# Reshaping an antibody against a bacterial zinc protease

The starting design was an antibody Fv modelled against a patch of strands on a bacterial ATP-dependent zinc protease. All structures and binding outcomes here are computed predictions, not measurements.

Target: MALKSPKSSAATKANRAAADSAARPPRKKKKKIIGWREWVRLPDLGIQRIKAKIDTGARTSALHAHKVAPFTKDSAAYVRFTVHPIQRQRKPEIVCVALVIDERVITHSGGRSEHRYVIRTTMKLGKSRWPVELTLTNRDQMGFRMLIGRQALRRRYLVDPGRSFVVRKKKAKKRRRRAQ

Starting design: VH: EVQLQQSGPELVQPGASVKISCKTSGYTSTAKFIHWVKQSHGKSLEWIGGISFSTGKASYKQSFKDKATLTVDKSSSTAYMELNSLTSEDSAVYYCATFFFPYWGQGTLVTVSA VL: DILLTQSPAILSVSPGERVSFSCRASQSIDFRLHWFQQRINGSPRLLIEYINKLASGIPSRFSGSGSGTDFTLTINSVESEDIADYYCQQFDGTSITFGSGTKLEIK

Co-folded model of the target and the binder:
Amino acid sequence: MALKSPKSSAATKANRAAADSAARPPRKKKKKIIGWREWVRLPDLGIQRIKAKIDTGARTSALHAHKVAPFTKDSAAYVRFTVHPIQRQRKPEIVCVALVIDERVITHSGGRSEHRYVIRTTMKLGKSRWPVELTLTNRDQMGFRMLIGRQALRRRYLVDPGRSFVVRKKKAKKRRRRAQ
Amino acid sequence: EVQLQQSGPELVQPGASVKISCKTSGYTSTAKFIHWVKQSHGKSLEWIGGISFSTGKASYKQSFKDKATLTVDKSSSTAYMELNSLTSEDSAVYYCATFFFPYWGQGTLVTVSA
Amino acid sequence: DILLTQSPAILSVSPGERVSFSCRASQSIDFRLHWFQQRINGSPRLLIEYINKLASGIPSRFSGSGSGTDFTLTINSVESEDIADYYCQQFDGTSITFGSGTKLEIK
């Protein structure tokens, strides 16, 4: 059985390098305000627009995924999965591949085990982009396909629970296109 | 090349405990989760549980919850499984395996003599 | 838990023959079904992932098929090195179970 020594995969290297170089630092400026829900992009997953709920009660962000299929390529762990980014619609259907950084096995109260995978990918919110970790979940989270946890927001944002879609200069134009 | 090296065979008395090791080597960071599988004489393969090196958190099949304890040592890249209160029904070969099951250890024979 | 029943328990064939291994699930499986080979005194070896995808390094004489509750592993032309036990496995994210196994013997 011939197995190659693992090298930094192109996906692993690209994701980390982009994350490390693009995701810098809290500036001396004050943290920006975001609402309790926002539109985000996940460009490395090919997701142009997904509604995310801010969940400061969770450390790690979550993404609702279907057909989750882990695999190995070039001695690195990946997962292929499908996302339906528009709530209550099965289209568009986006097939994604991402580097896996962790696997967790959750045992439910019936004794059943659930395997969850943690991926690392780039999140874009407004003009800002940085690396985040996402746990792939097999269930919708109260009608949201994506939750953003504390790890992704730390040192970047303050959350206004009374506002929605605050980071929307381009998104606001898209939302108001019909009025133009 | 990813390899999983398990500790050697164990001959133990009923009621005792045994601790099996699984050392990972030749990997990048992809071997960060270890599954454990039991194979009884006569060929059944049965998942016991798994553990994350990054969090140290283990999960178990319900039937093994009171039988097995999984731990990891990050500094040595070694996973461990301890089996307690051994009976003849615990006599088996025990395997560790990586994420997605493409890499398996060589197996550890545990024999519980009456 | 999904029960995987393999039949027959033993297959005995001549070199060069086509052989098929049956795996039946107690409930429908979407796509997370793998096949493993285990030679005498060896560890399990991944052959087929996700019903029909050859794992790395596996010869093309192996193939997988099936859907729902019925799955098949096929060796198109059996070779002596294929003497082994064969297991199906389901992995749906809620449980991991293995089939009862089928032993392949070569006459």
């Amino acid at each position: 059985m011939a197995l190659k020594s693992p090298k930094s995969s192109a996906a692993t290297k690209a994701n980390r390098a982009a994350a490390d170089s693009a995701a810098r630092p809290p500036r001396k400026k004050k943290k920006k305000i975001i609402g309790w829900r926002e539109w985000v992009r996940l460009p490395d997953l090919g997701i142009q627009r997904i509604k995310a709920k801010i969940d400061t009660g969770a450390r790690t962000s979550a993404l609702h995924a279907h057909k989750v299929a882990p695999f190995t390529k070039d001695s690195a762990a990946y997962v292929r999965f499908t996302v339906h980014p528009i709530q209550r619609q099965r289209k568009p259907e986006i097939v994604c591949v991402a580097l896996v950084i962790d696997e967790r096995v959750i045992t439910h109260s019936g004794g059943r085990s659930e395997h969850r995978y943690v991926i690392r990918t780039t999140m874009k919110l407004g003009k800002s982009r940085w690396p985040v970790e996402l746990t792939l979940t097999n269930r919708d989270q109260m009608g949201f396909r994506m939750l953003i946890g504390r790890q992704a927001l730390r040192r970047r944002y303050l959350v206004d629970p009374g506002r929605s879609f605050v980071v929307r200069k381009k998104k606001a134009k898209k939302r108001r296109r019909r009025a133009q | 090349e990813v390899q999983l090296q398990q500790s050697g065979p164990e001959l133990v008395q009923p009621g005792a405990s045994v601790k099996i090791s699984c050392k990972t080597s030749g990997y990048t960071s992809t071997a960060k989760f270890i599954h454990w599988v039991k194979q009884s004489h006569g060929k059944s393969l049965e998942w016991i549980g798994g553990i994350s090196f990054s969090t140290g958190k283990a999960s178990y099949k319900q039937s093994f919850k009171d039988k097995a304890t999984l731990t990891v040592d990050k500094s040595s890249s070694t996973a461990y499984m301890e089996l307690n209160s051994l009976t003849s029904e615990d006599s088996a070969v025990y395997y560790c395996a990586t994420f997605f099951f493409p890499y398996w250890g060589q197996g550890t024979l545990v024999t519980v003599s009456a | 838990d999904i029960l995987l029943t393999q039949s027959p328990a033993i297959l005995s064939v001549s070199p060069g023959e086509r052989v098929s291994f049956s795996c039946r699930a107690s409930q429908s499986i979407d796509f997370r079904l793998h096949w493993f080979q285990q030679r005498i005194n060896g560890s399990p070896r991944l052959l087929i992932e996700y019903i029909n995808k050859l794992a790395s390094g596996i010869p093309s004489r192996f193939s997988g098929s099936g859907s729902g509750t019925d799955f098949t592993l096929t060796i198109n032309s059996v070779e002596s090195e294929d003497i082994a036990d064969y297991y199906c496995q389901q992995f749906d994210g809620t449980s991991i179970t293995f089939g009862s196994g089928t032993k392949l013997e070569i006459k």

With each chain numbered sequentially, VH Phe99 and Phe100 sat against target Pro70, while VL Tyr50 hydrogen-bonded to that proline's backbone. VH Ser52 and Ser54 bonded to target Asp102, and CDR-L3 ran alongside target Arg112 to His115.

Each mutant was built on the best design so far, called the template.

## Tryptophan in place of VH Tyr27

This CDR-H1 tyrosine had no consistent target contact. Tryptophan was predicted to boost binding and joined the template. It lay against target Thr72, Ser75, Ala76 and Ala77, so the larger ring probably reached surface that tyrosine could not.

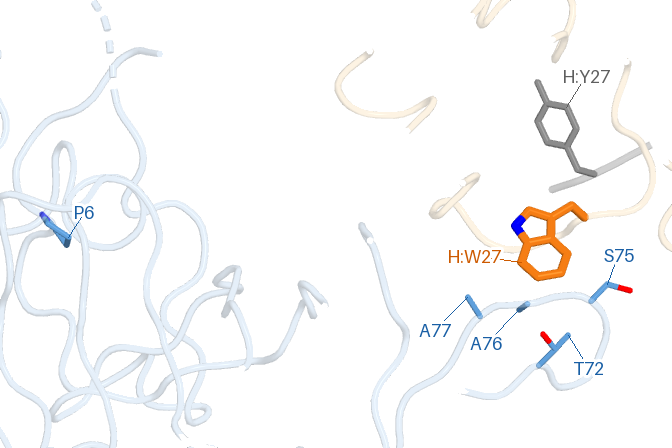
VH Tyr27 (gray) and its tryptophan replacement (orange), with target Thr72, Ser75, Ala76 and Ala77 (blue). Each close-up shows one of several predicted models, with close polar atoms joined by dashes; only those that persist from model to model count as bonds in the text.

## Proline in place of VL Gly93

In the template, this CDR-L3 glycine only grazed target Ser113. Proline was predicted to be neutral and was not kept. It made a backbone hydrogen bond with target His115, but the pose shifted and VH Trp27 lost contacts, perhaps cancelling the gain.

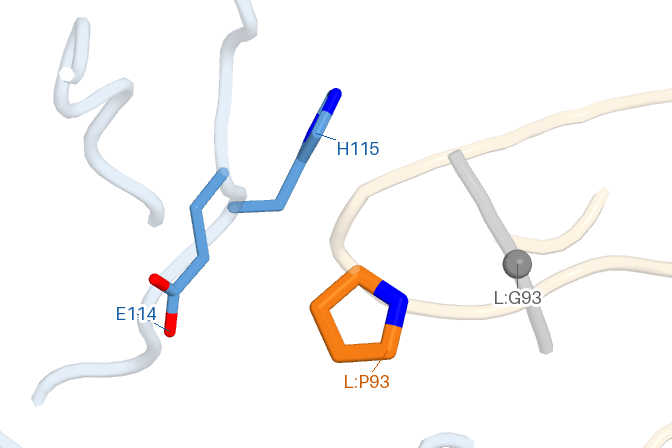
Proline in place of VL Gly93 near target Glu114 and His115, with the old binder overlaid on the new pose.

## Serine in place of VL Arg32

The CDR-L1 arginine hydrogen-bonded to the backbone of target Val68. Predicted binding hardly changed, and arginine stayed. Serine made no lasting contact, while VL Gly93 gained a backbone bond with target His115, suggesting that the arginine's bond was replaceable.

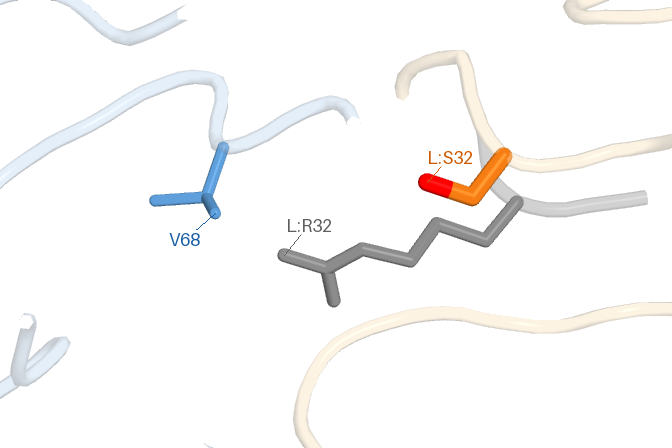
Serine in place of VL Arg32, with target Val68.

## Phenylalanine, glutamate, valine and histidine in place of VH Ala31, VH Pro102, VL Phe31 and VL Ile96

VH Ala31 touched target Val100 and Ile101, and VH Pro102 skimmed target Thr72. VL Phe31 covered target Lys67 to Ala69, and VL Ile96 met target His115. The mutant was expected to be a far weaker binder and was dropped. No reliable pose emerged, and no single substitution can be blamed.

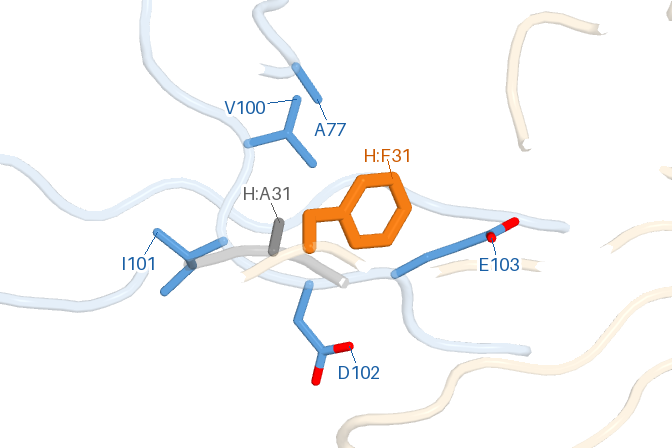
Phenylalanine in place of VH Ala31, with target Val100, Ile101 and Asp102.

## Tyrosine in place of VL Arg32

The arginine still bonded to the backbone of target Val68. With tyrosine, predicted binding was stronger, and the template took it on. Tyrosine preserved that bond, and VL Gly93 gained one with target His115. The neutral serine mutant had gained the latter too, so it cannot alone explain the improvement.

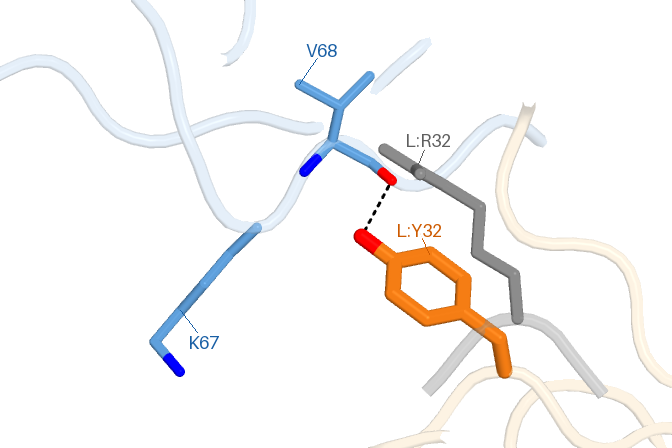
Tyrosine in place of VL Arg32, with target Lys67 and Val68.

## Phenylalanine and alanine in place of VL Tyr50 and Thr94

VL Tyr50, in CDR-L2, rested on target Ala69 and bonded to the Pro70 backbone. VL Thr94 brushed target Arg112 to Glu114. The pair was predicted to diminish binding sharply and was discarded. The pose was uncertain. Losing the tyrosine's hydrogen-bonding hydroxyl is a plausible cause, though it was not tested alone.

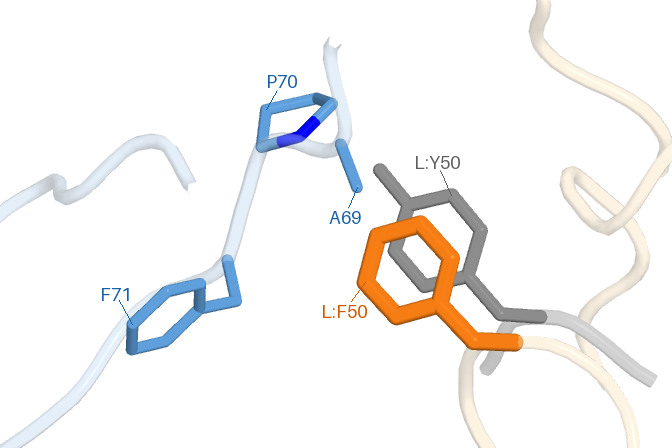
Phenylalanine in place of VL Tyr50, with target Ala69, Pro70 and Phe71.

## Methionine and arginine in place of VL Tyr50 and Gly93

The tyrosine bonded to the target backbone at Pro70, and the glycine at His115. Predicted binding was far weaker, so the template stood. In a shifted pose, arginine retained the glycine's bond. Methionine touched target Ala69 and Pro70 without a hydrogen bond, again hinting that the hydroxyl mattered.

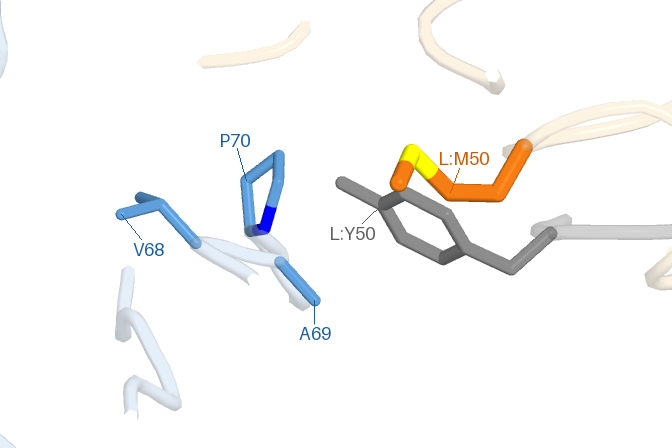
Methionine in place of VL Tyr50, with target Val68, Ala69 and Pro70.

## Tyrosine in place of VH Phe99

This CDR-H3 ring nestled among target Pro70, Ala77, Val100 and Tyr117. The substitution was predicted to be neutral and was left out. Tyrosine held those contacts and bonded to the backbone of target Tyr78. That bond may only have repaid the cost of stripping water from the hydroxyl.

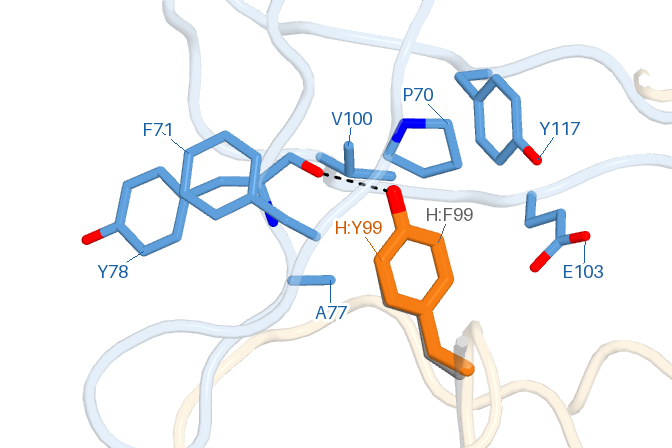
Tyrosine in place of VH Phe99, with target Pro70, Ala77, Tyr78 and Tyr117.

## Glycine and proline in place of VH Lys57 and VL Gly93

The CDR-H2 lysine had no regular target partner, while VL Gly93 bonded to the backbone of target His115. The pair was predicted to be beneficial, and both were carried forward. Proline kept the bond, the new glycine made no stable contact, and VH Ser52 gained a bond to the backbone of target Glu103. Proline alone had been neutral on an earlier template, so a more flexible CDR-H2 may have contributed.

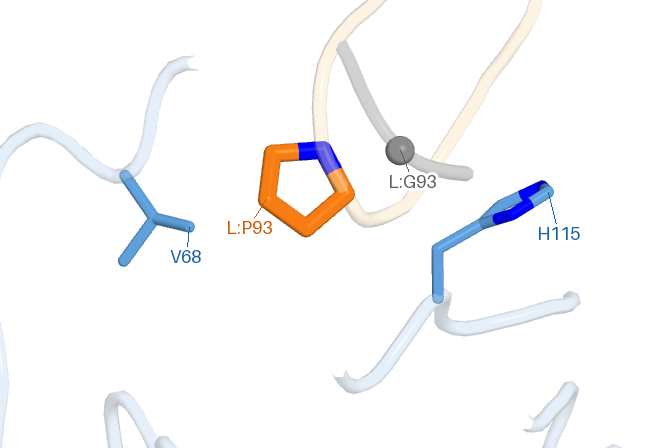
Proline in place of VL Gly93, with target Val68 and His115.

## Arginine in place of VH Ala31

This CDR-H1 alanine lay against target Val100, Ile101 and Asp102. The mutant was expected to be a weaker binder and was set aside. Arginine formed a salt bridge with target Glu133 but approached the positive target Arg104, and VH Trp27 and Thr28 lost contacts. In this loop, repulsion and displacement may have outweighed the bridge.

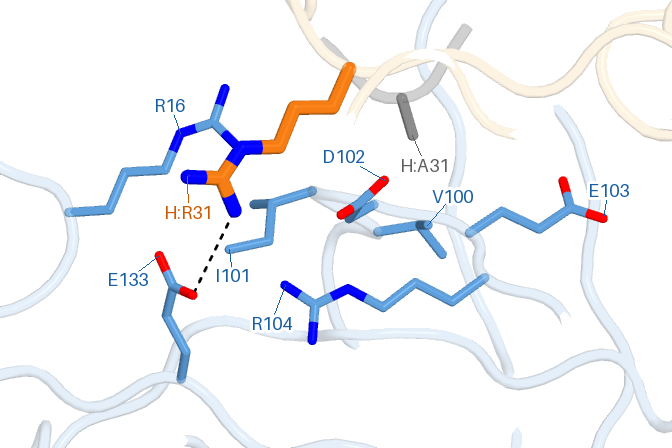
Arginine in place of VH Ala31, with target Asp102, Arg104 and Glu133.

## Aspartate in place of VL Tyr32

The tyrosine touched target Val68 and bonded to its backbone. Predicted binding was about the same, and tyrosine remained. Aspartate had no persistent contact, and VL Pro93 lost its backbone bond. The contacts do not explain why this cost so little, given tyrosine's earlier benefit.

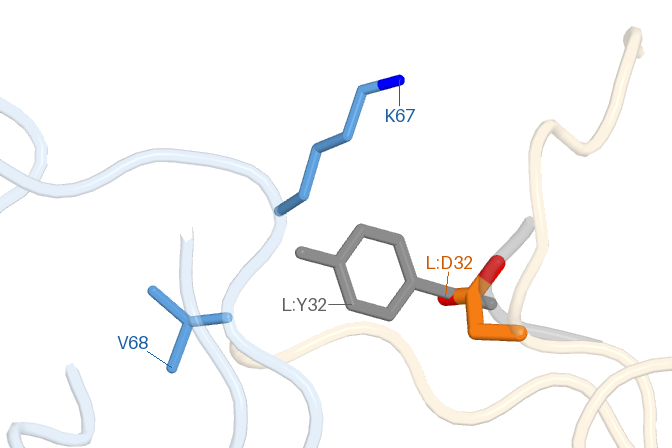
Aspartate in place of VL Tyr32, with target Lys67 and Val68.

## Proline and asparagine in place of VH Ser54 and Ser59

In CDR-H2, VH Ser54 hydrogen-bonded to target Asp102, and VH Ser59 touched target Val105. The substitutions were predicted to be deleterious and were not adopted. Asparagine added a bond to target Ser113, but proline, which cannot donate a hydrogen bond, merely leaned on target Asp102. That loss may have dominated.

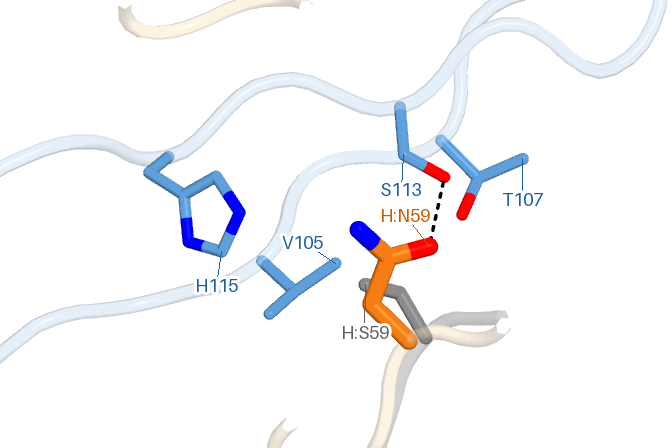
Asparagine in place of VH Ser59, with target Val105 and Ser113.

## Aspartate and phenylalanine in place of VH Phe100 and VL Tyr50

VH Phe100 pressed against target Pro70 and Phe71, and VL Tyr50 bonded to the same proline's backbone. This mutant was expected to be a much weaker binder and was rejected. It gave no trustworthy pose. A charge on a nonpolar surface, the missing hydroxyl, or both could have been responsible.

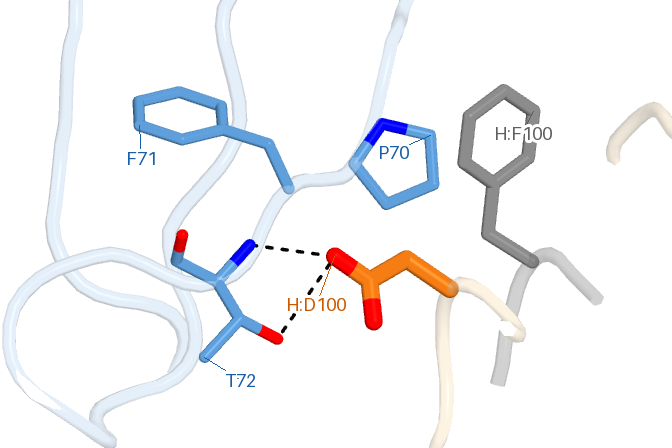
Aspartate in place of VH Phe100, with target Pro70, Phe71 and Thr72.

## Leucine in place of VH Phe99

The phenylalanine now contacted target Pro70, Phe71, Ala77 and Tyr117. Leucine was predicted to diminish binding greatly and was not retained. It only grazed target Thr72. Since tyrosine had been tolerated, the site apparently needed a broad aromatic ring rather than just a hydrophobic side chain.

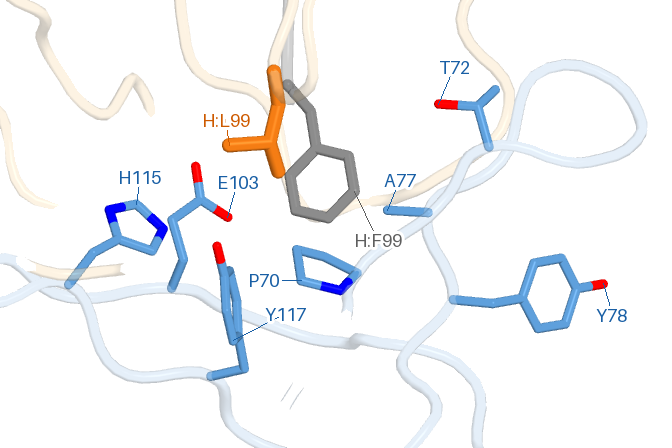
Leucine in place of VH Phe99, with target Pro70, Thr72, Ala77 and Tyr117.

## Arginine, arginine, serine and alanine in place of VH Ala31, Lys32, Phe53 and Pro102

VH Ala31 touched target Val100 to Asp102, and VH Pro102 touched target Thr72. The other two had no consistent contacts. Predicted binding was stronger, and all four entered the template.

The pose shifted, with VH Arg31 and Arg32 bonding to the backbones of target Ile101 and Val100, respectively. VH Ser53 and Ala102 made little or no contact. Arginine at VH 31 had been unfavorable alone, so its companions may have let it settle away from target Arg104, but the credit belongs to the group.

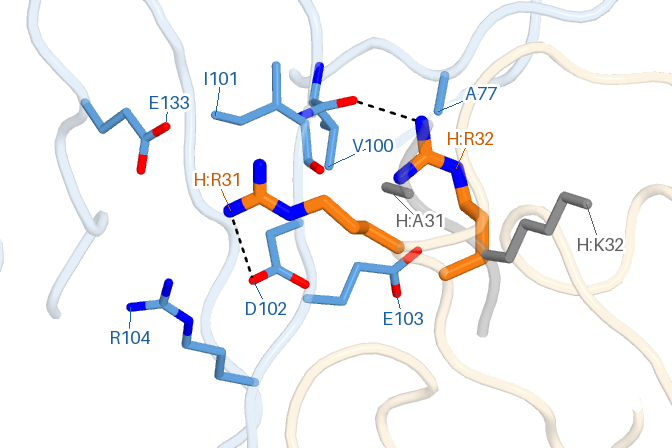
Arginines in place of VH Ala31 and Lys32, with target Val100, Ile101, Asp102 and Arg104.

## Aspartate in place of VL Tyr50

The tyrosine covered target Ala69 and Pro70 and bonded to the latter's backbone. Aspartate was predicted to be highly deleterious, leaving the template unchanged. It formed a salt bridge with target Arg80, seemingly poor compensation for the lost ring and hydrogen bond.

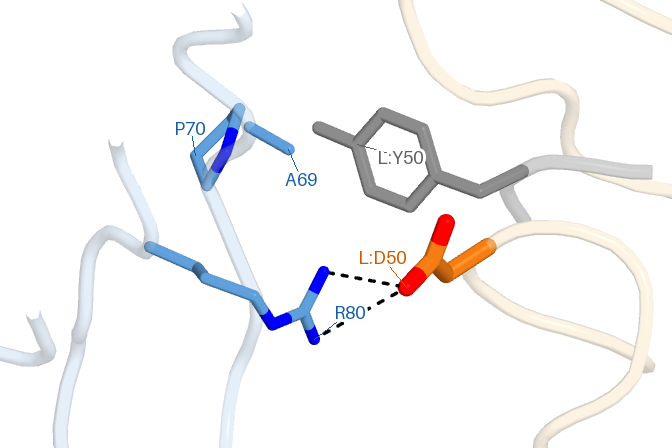
Aspartate in place of VL Tyr50, with target Ala69, Pro70 and Arg80.

## Asparagine, tyrosine, tyrosine and alanine in place of VH Arg31, VH Ser52, VH Phe99 and VL Tyr50

The old residues hydrogen-bonded to target Ile101, Glu103, Thr72 and Pro70, respectively, the phenylalanine through its backbone. Predicted binding was far weaker, and none was kept. With no dependable pose, the cause is unclear, although every other mutant lacking VL Tyr50 had fared similarly.

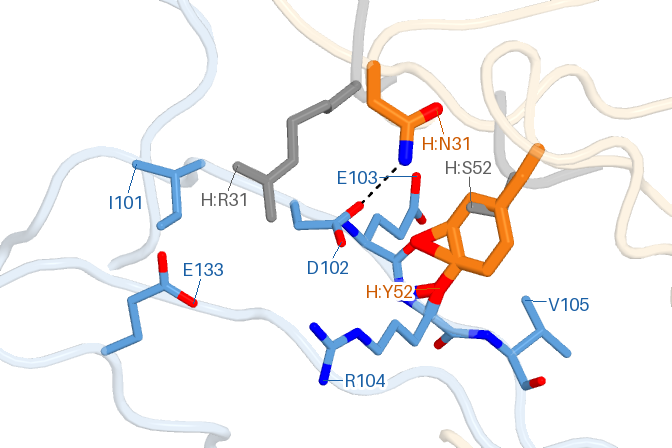
Tyrosine in place of VH Ser52 and asparagine in place of VH Arg31, with target Ile101 to Val105.

## The final design

The best design carried Trp27, Arg31, Arg32, Ser53, Gly57 and Ala102 in VH, with Tyr32 and Pro93 in VL. Its interface was confidently modelled, and it was expected to be a far stronger binder than the start.

Final design: VH: EVQLQQSGPELVQPGASVKISCKTSGWTSTRRFIHWVKQSHGKSLEWIGGISSSTGGASYKQSFKDKATLTVDKSSSTAYMELNSLTSEDSAVYYCATFFFAYWGQGTLVTVSA VL: DILLTQSPAILSVSPGERVSFSCRASQSIDFYLHWFQQRINGSPRLLIEYINKLASGIPSRFSGSGSGTDFTLTINSVESEDIADYYCQQFDPTSITFGSGTKLEIK

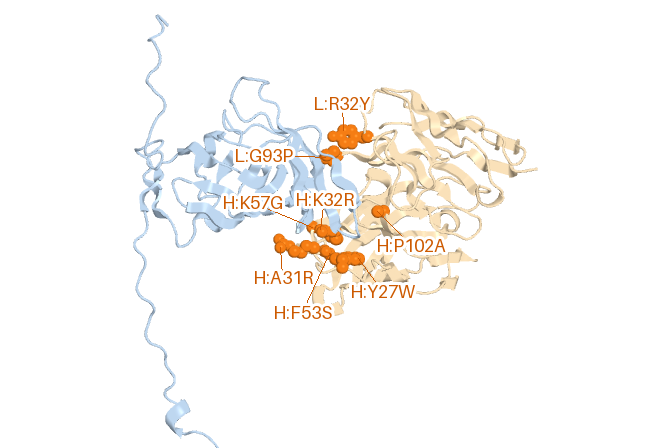
The final complex, with the target pale blue, the binder pale orange and the changed side chains as orange spheres.

## What this target wants

The predictions favored an aromatic core around target Ala69 to Thr72 and Ala77: tyrosine at VL 50, phenylalanine or tyrosine at VH 99, and probably phenylalanine at VH 100, which was never changed alone.

Around that core, they favored hydrogen bonds to the target's backbone, made by VH Arg31, Arg32 and Ser52, and probably a donor such as VH Ser54 facing target Asp102. VL 32 was tolerant, and VL 93 accepted glycine or proline. Tryptophan at VH 27 helped early but had left the interface by the final pose.

The predictions argued against replacing VL Tyr50, removing the ring at VH 99, or adding VH Arg31 alone. New salt bridges did not make up for lost packing and hydrogen bonds.